# Designing a minibinder for a PqqD family protein

The target is a PqqD family protein from Desulfobacter: MDPDTVYAPSEKIISRDILGEIVIVPIESGLADFSDAMFSFNDTGALAWKCIEQKKTIRQICTAIAEEYDSSMGQIEQGVKKLLTELLEKKIIVEWTS

The starting design is an 86-residue minibinder: SLVRRKKRRALLKFRALVLDPRITNEEVKVIAKNFIEYIAKFFDKEEDIKELEKYVEKIVEQIIKDPDDEEKIEELLMDLYKFLMQ

Backbone model:
Amino acid sequence: MDPDTVYAPSEKIISRDILGEIVIVPIESGLADFSDAMFSFNDTGALAWKCIEQKKTIRQICTAIAEEYDSSMGQIEQGVKKLLTELLEKKIIVEWTS
Amino acid sequence: SLVRRKKRRALLKFRALVLDPRITNEEVKVIAKNFIEYIAKFFDKEEDIKELEKYVEKIVEQIIKDPDDEEKIEELLMDLYKFLMQ
């Protein structure tokens, strides 16, 4: 992943912050199935999601996490890339071009 | 418990869907039907399922009547939450 790439939430999902929980529901599947586990974010994942909503680059996401958490940049980058790969596979995010 | 967690997470998904402005009134009815069908699996007694239906129907009716009265919709969602968690 190029650290200057921007990802953004898919237009085909609903995202809400409800009582400190981030709820992500694909619009199509939300009409049909309540048995699916919701996407669960840890604290760093929730911060990354807020950055994705703001259309920040991968570099900016990692910087924001490094400012809030006492982890090495290498660990942060690895965790962010893993998270973004999962969100891409689930079609929750898309590559953003402005 | 696992059942309480499943009910709670289903309710959060339900709330997120029915309060989203991209969801039409017809879609709210479908979402509500599917929500009831899923949650009913956790009940043994028909009267509890009928009670569930009443709480959900009040929410749907309020959204159709006045989707902009978010305070009232949230009040009804809280009533449903309390019913599910008792």

All structures and binding changes described here are computed predictions, not laboratory measurements.

## 1. L17M and E27L

The L17M, E27L variant is built from the starting design, our first template, and is predicted to be the weaker binder. In the template, L17 on helix 1 lies against target V25, G30 and F34, while E27 on helix 2 meets target L31. Methionine adds flexibility and leucine removes a charge, but the variant has no reliable placement that would show which matters.

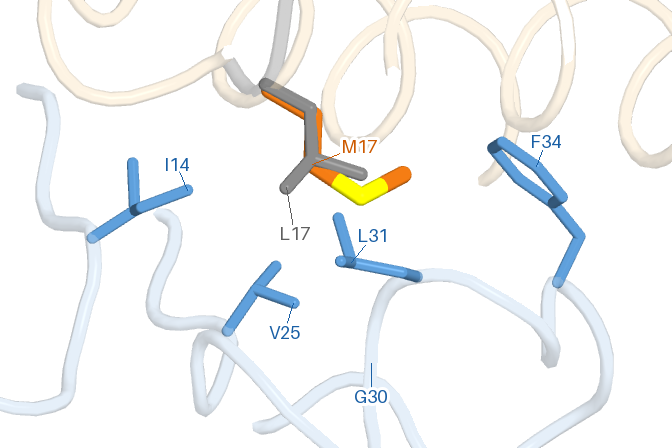
L17M near target V25, G30 and F34, with the old side chain gray, the new one orange and target residues blue. Throughout, dashed lines are the polar contacts of just the one model drawn; the text goes by what most predictions agree on, which may be fewer bonds.

## 2. L17I and D20Q

With L17I and D20Q, predicted binding weakens. The binder's loop residue D20 touches target I14 and forms a salt bridge with target R16, which neutral glutamine cannot reproduce. Isoleucine also branches closer to the backbone than leucine and may fit differently. Both explanations are inferences, since the bound arrangement is uncertain.

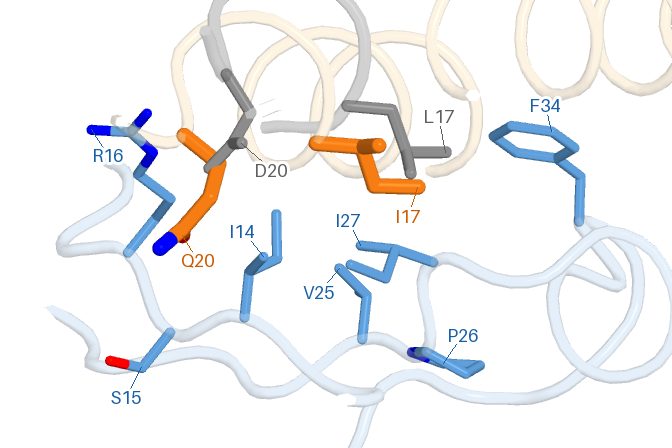
L17I and D20Q near target I14, R16, V25 and F34.

## 3. D20Y, N34F and Y38W

With D20Y, N34F and Y38W in place, the design is expected to bind worse. Binder N34 hydrogen-bonds to the backbone of target L31, and binder Y38 rests on target F34 and S35. The variant cannot be positioned reliably, but its side chains add bulk and can supply neither that hydrogen bond nor the D20 salt bridge.

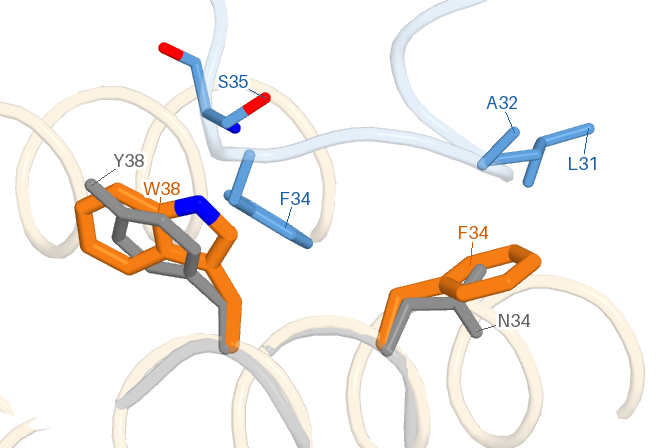
N34F and Y38W, laid onto the template's pose, near target L31, A32, F34 and S35.

## 4. A10V, F14Y and N34S

A10V, F14Y and N34S yield a binder predicted to grip less firmly, so the starting design remains the template. All three original residues touch target F34. Enlarging two and shortening the third may disturb the fit around that ring, although no dependable geometry confirms this.

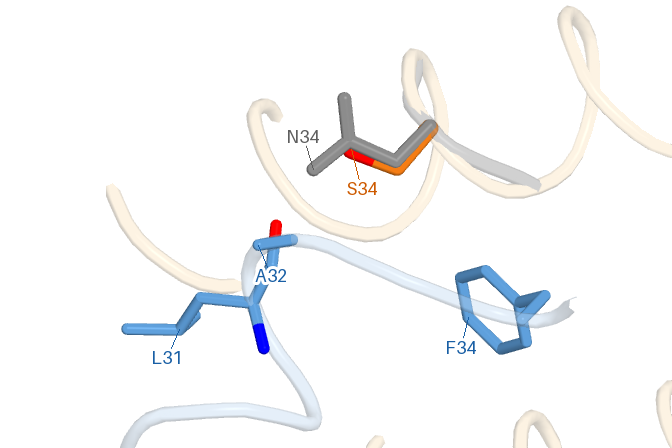
N34S, laid onto the template's pose, near target L31, A32 and F34.

## 5. K13Q, L17Y and N34K

Owing to K13Q, L17Y and N34K, the modelled complex strengthens, and this variant becomes the template. Binder Y17 keeps leucine's contacts with target V25 and F34, reaches I14 and A32, and hydrogen-bonds to the P26 backbone. Tyrosine seems suited to a hydrophobic patch with an available backbone group.

Binder K34 bonds to the backbone of target S29, G30 and A32, where asparagine bonded to L31. Binder Q13 stays against target V25 and F34, while the hydrogen bond from this position moves from the D33 backbone to that of D36. Elsewhere, binder E27 and I31 gain target S29, and binder R9 and L12 lose target M38. No single substitution can take the credit.

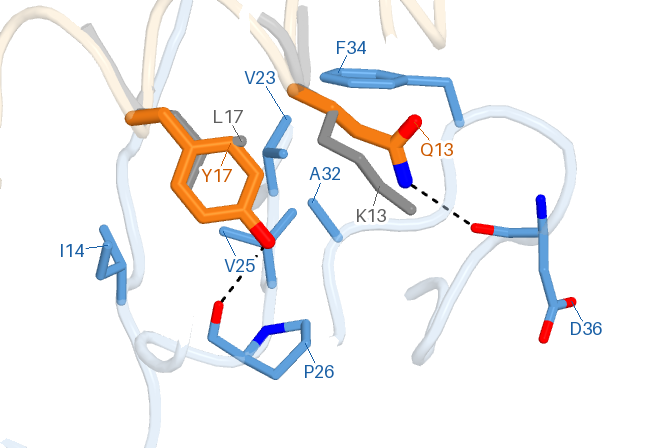
K13Q and L17Y near target I14, V25, P26, F34 and D36.

## 6. R9S and D20L

The R9S, D20L variant, built from the new template, is predicted to be much the weaker binder. Template R9 now bonds to the backbone of target F34 and S35 and touches A37. Serine may be too short to reach them, and leucine cannot form a salt bridge with target R16. The variant's own contacts are unresolved.

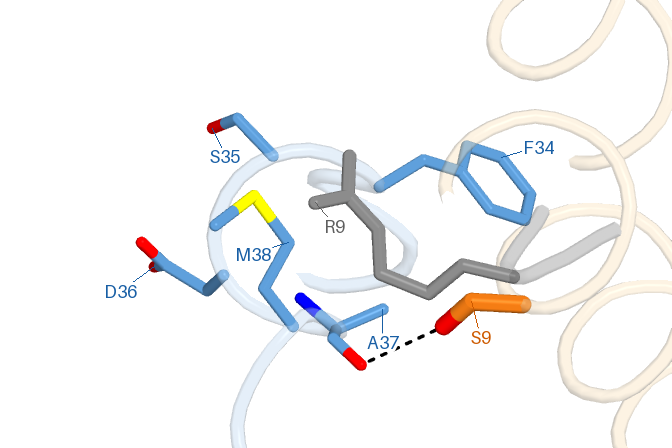
R9S near target F34, S35 and A37.

## 7. R9V and L12V

With R9V and L12V, predicted binding weakens sharply. Binder L12 sits against target I18 and V23. Valine has less reach there, lacks the hydrogen-bonding side chain of R9, and is less favorable in helices. Any of these could explain why no clear binding mode emerges.

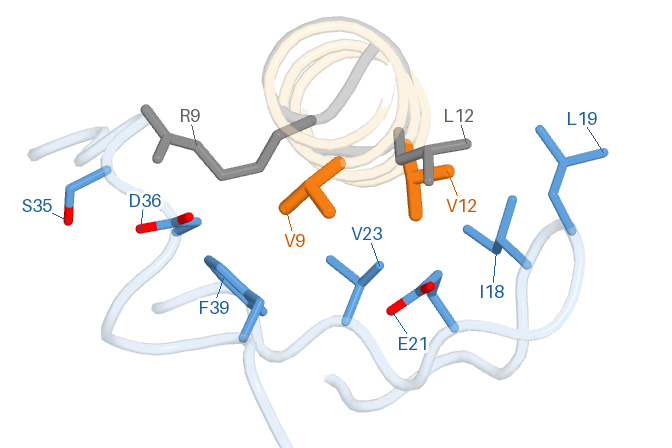
L12V and R9V near target I18, V23, S35 and D36.

## 8. R8L, L12A and L19Q

With R8L, L12A and L19Q in place, the design is expected to bind far worse. Binder R8 forms a salt bridge with target E21, and binder L19 has a backbone hydrogen bond to target R16. Glutamine could retain the latter, so losing the R8 charge or trimming L12 seems more suspect, but the variant's placement is too uncertain to tell.

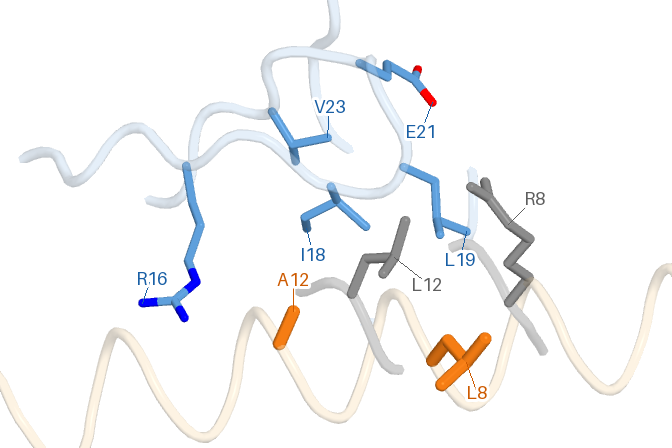
L12A and R8L near target I18, E21 and V23.

## 9. K29E and F35Y

K29E and F35Y yield a binder predicted to grip more firmly, and both enter the template. Binder position 29 has no persistent target contact with either side chain, and Y35 touches target F34 as phenylalanine did. Binder K34 actually loses its bonds to the backbone of target S29 and A32. The contacts do not explain this gain.

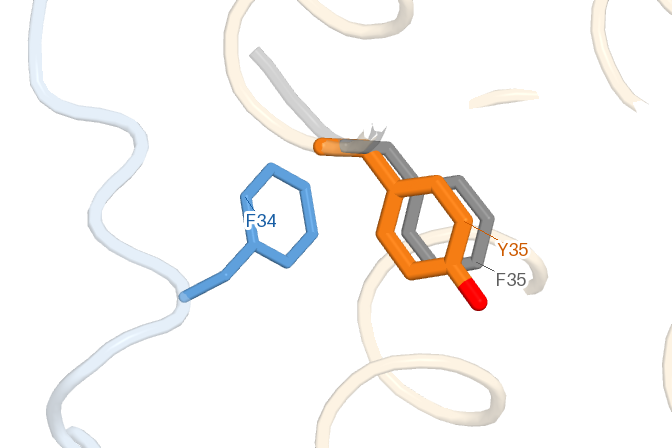
F35Y beside target F34.

## 10. R15M and D20L

Owing to R15M and D20L, the modelled complex weakens. Binder M15 preserves the contact with target I18, but L20 gives up the salt bridge and only grazes target I14, R16 and I27. Nearby, binder Y17 loses target I14, and binder R22 loses its bond to the target I13 backbone. New contacts from binder L12 and A16 apparently do not compensate, which suggests that a looser fit around the loop is costly.

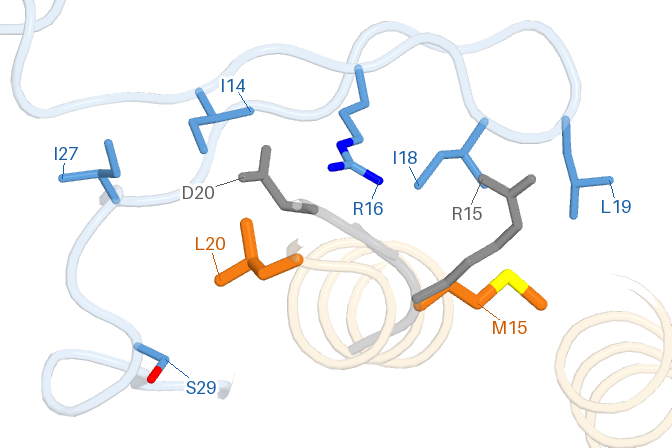
D20L and R15M near target I14, R16, I18 and I27.

## 11. R9I, R15D and R22V

The R9I, R15D, R22V variant is predicted to be a far weaker binder than the template. Binder R9 and R22 bond to the target backbone at F34 and I13 respectively, and binder R15 lies along target I18. Isoleucine and valine side chains cannot make such bonds, and aspartate is a poor hydrophobic partner. Without a trustworthy complex, these possible causes remain entangled.

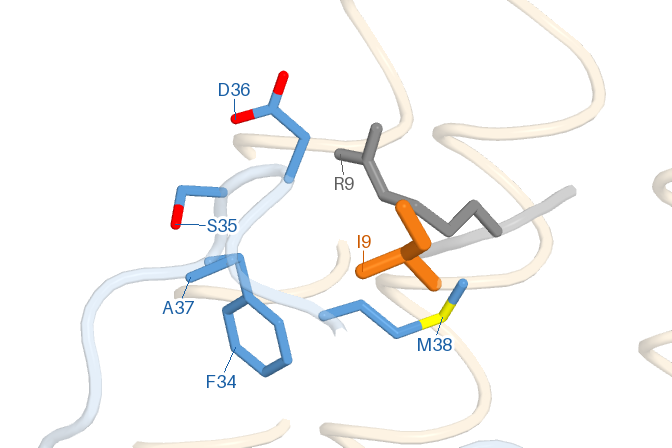
R9I near target F34, S35 and M38.

## 12. Q13Y and D20F

With Q13Y and D20F, predicted binding falls steeply. Aromatic rings replace the glutamine that bonds to the target D36 backbone and the aspartate that pairs with target R16. Crowding and lost polar interactions are both plausible, though the variant settles into no convincing orientation.

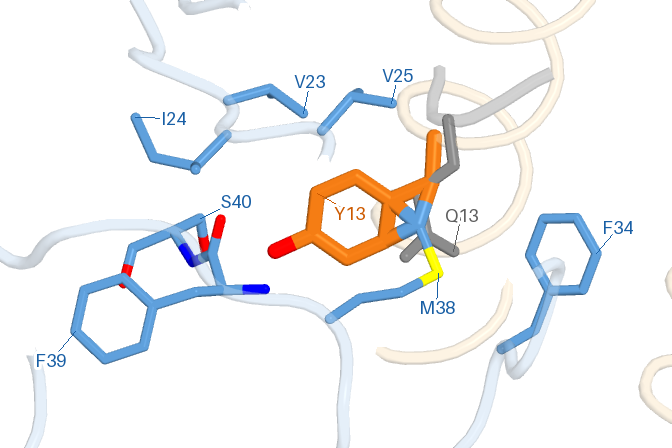
Q13Y near target V23, V25, F34 and M38.

## 13. R9E, E27K and Y35R

With R9E, E27K and Y35R in place, the design is expected to bind much worse. In the template, R9 and Y35 both engage target F34, and E27 touches target S29. The variant reverses two charges and replaces an aromatic neighbor of that ring with a charged one. Its geometry is uncertain, and no one change can be blamed.

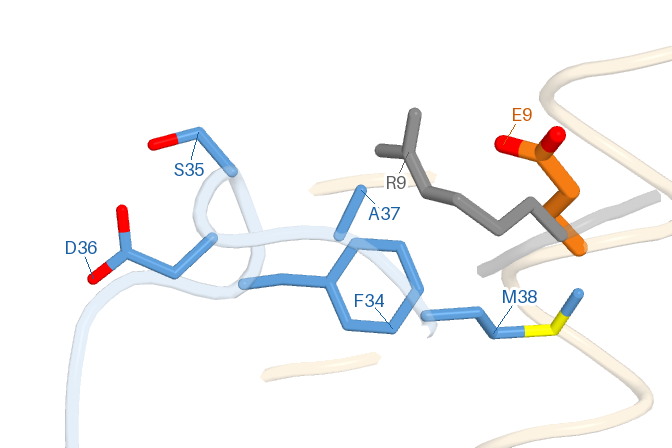
R9E near target F34, A37 and M38.

## 14. Y17L and K34N

Y17L and K34N yield a binder predicted to grip far less firmly. Restoring these starting residues removes the tyrosine that bonds to the target P26 backbone and the lysine that bonds to that of G30, and no well-defined complex remains. Since binder Q13 is still present, this suggests that Y17, K34 or both contribute to the gain in variant 5.

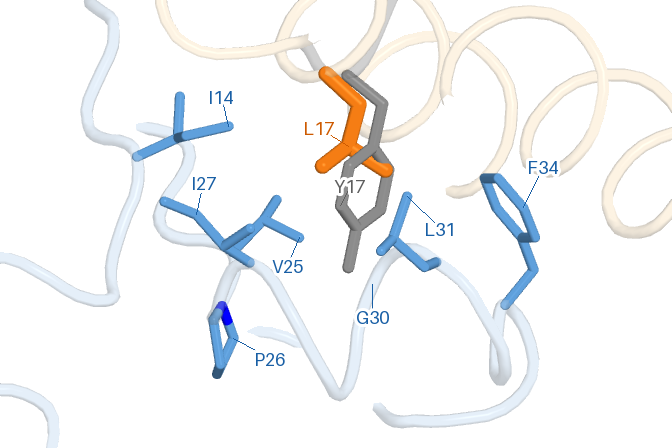
Y17L near target I14, V25, P26 and F34.

## 15. L19M, K34A and Y35Q

Owing to L19M, K34A and Y35Q, the modelled complex weakens greatly. Binder L19 only brushes target R16, whereas K34 and Y35 both flank target F34. Losing lysine's reach and tyrosine's ring is therefore the likelier cause, although the new contacts cannot be established.

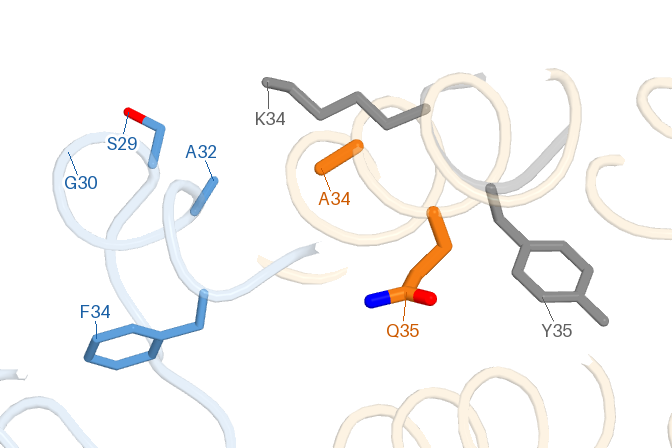
K34A and Y35Q near target S29, G30, A32 and F34.

## 16. R9E, L11W and R15K

The R9E, L11W, R15K variant is predicted to be much the stronger binder, and it becomes the template. Binder L11 has no lasting target contact, but the larger W11 reaches target L19, which binder L12 now touches too. Binder E9 trades arginine's backbone bond for contact with target M38, and K15 stays against target I18.

Wider hydrophobic coverage is a reasonable explanation, though no variant isolates tryptophan. Notice that R9E also occurs in variant 13, with the opposite outcome: a combination's result does not judge each of its members.

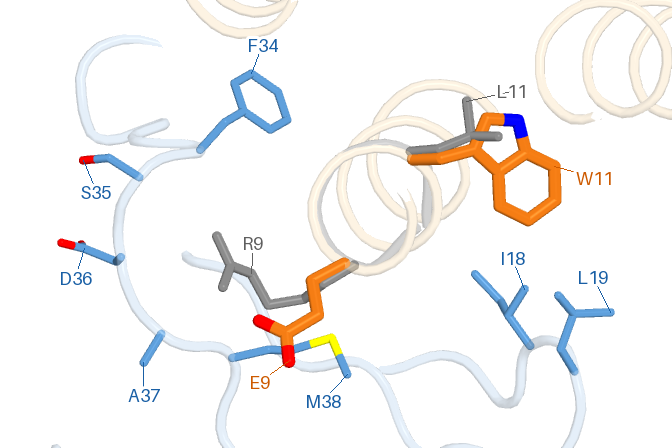
R9E and L11W near target I18, L19, F34 and M38.

## 17. R22Y, I31L and Y81T

With R22Y, I31L and Y81T, predicted binding weakens severely, and the template stands. Binder R22 bonds to the backbone of target E11 and I13, binder I31 meets target S29 and F34, and Y81 on helix 4 just skims target L19. Losing arginine's bonds or reshaping position 31 could be responsible, but the variant cannot be placed with confidence.

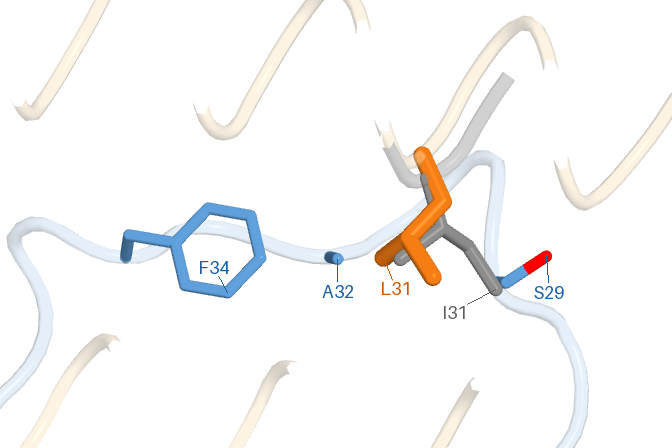
I31L near target S29, A32 and F34.

## The resulting design

The best design overall is variant 16, carrying R9E, L11W, K13Q, R15K, L17Y, K29E, N34K and F35Y. Its interface is confidently modelled, and it is predicted to bind far better than the start.

Its sequence is: SLVRRKKREAWLQFKAYVLDPRITNEEVEVIAKKYIEYIAKFFDKEEDIKELEKYVEKIVEQIIKDPDDEEKIEELLMDLYKFLMQ

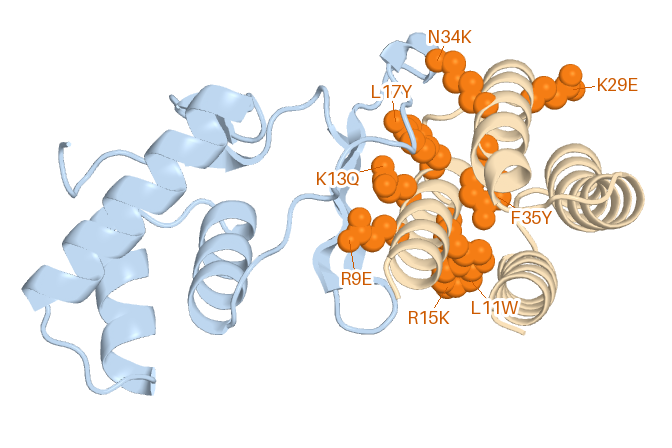
The final complex, with the target pale blue, the binder pale orange and side chains that differ from the start as orange spheres.

## What this target wants from a binder

The predictions favor surrounding target F34 from two helices, using binder A10, Q13, F14, Y17, I31, K34, Y35 and Y38. They particularly favor tyrosine at 17 together with lysine at 34, side chains that combine nonpolar contact with hydrogen bonds to the target backbone. Every improved design keeps an aromatic ring at 35.

For target I18 and L19, the favored binder offers large hydrophobic residues at 11 and 12 and a long side chain at 15. It also keeps R8 paired with target E21, D20 beside target I14, and R22 bonded to the backbone of target E11 and I13. Position 9 need not be positive.

The predictions argue against replacing binder D20 with a larger neutral residue, shortening L12 or K34, or removing R22 or the ring at 35. Every variant with such a change fares worse, but each also carries other substitutions, so these cautions are inferences from combinations.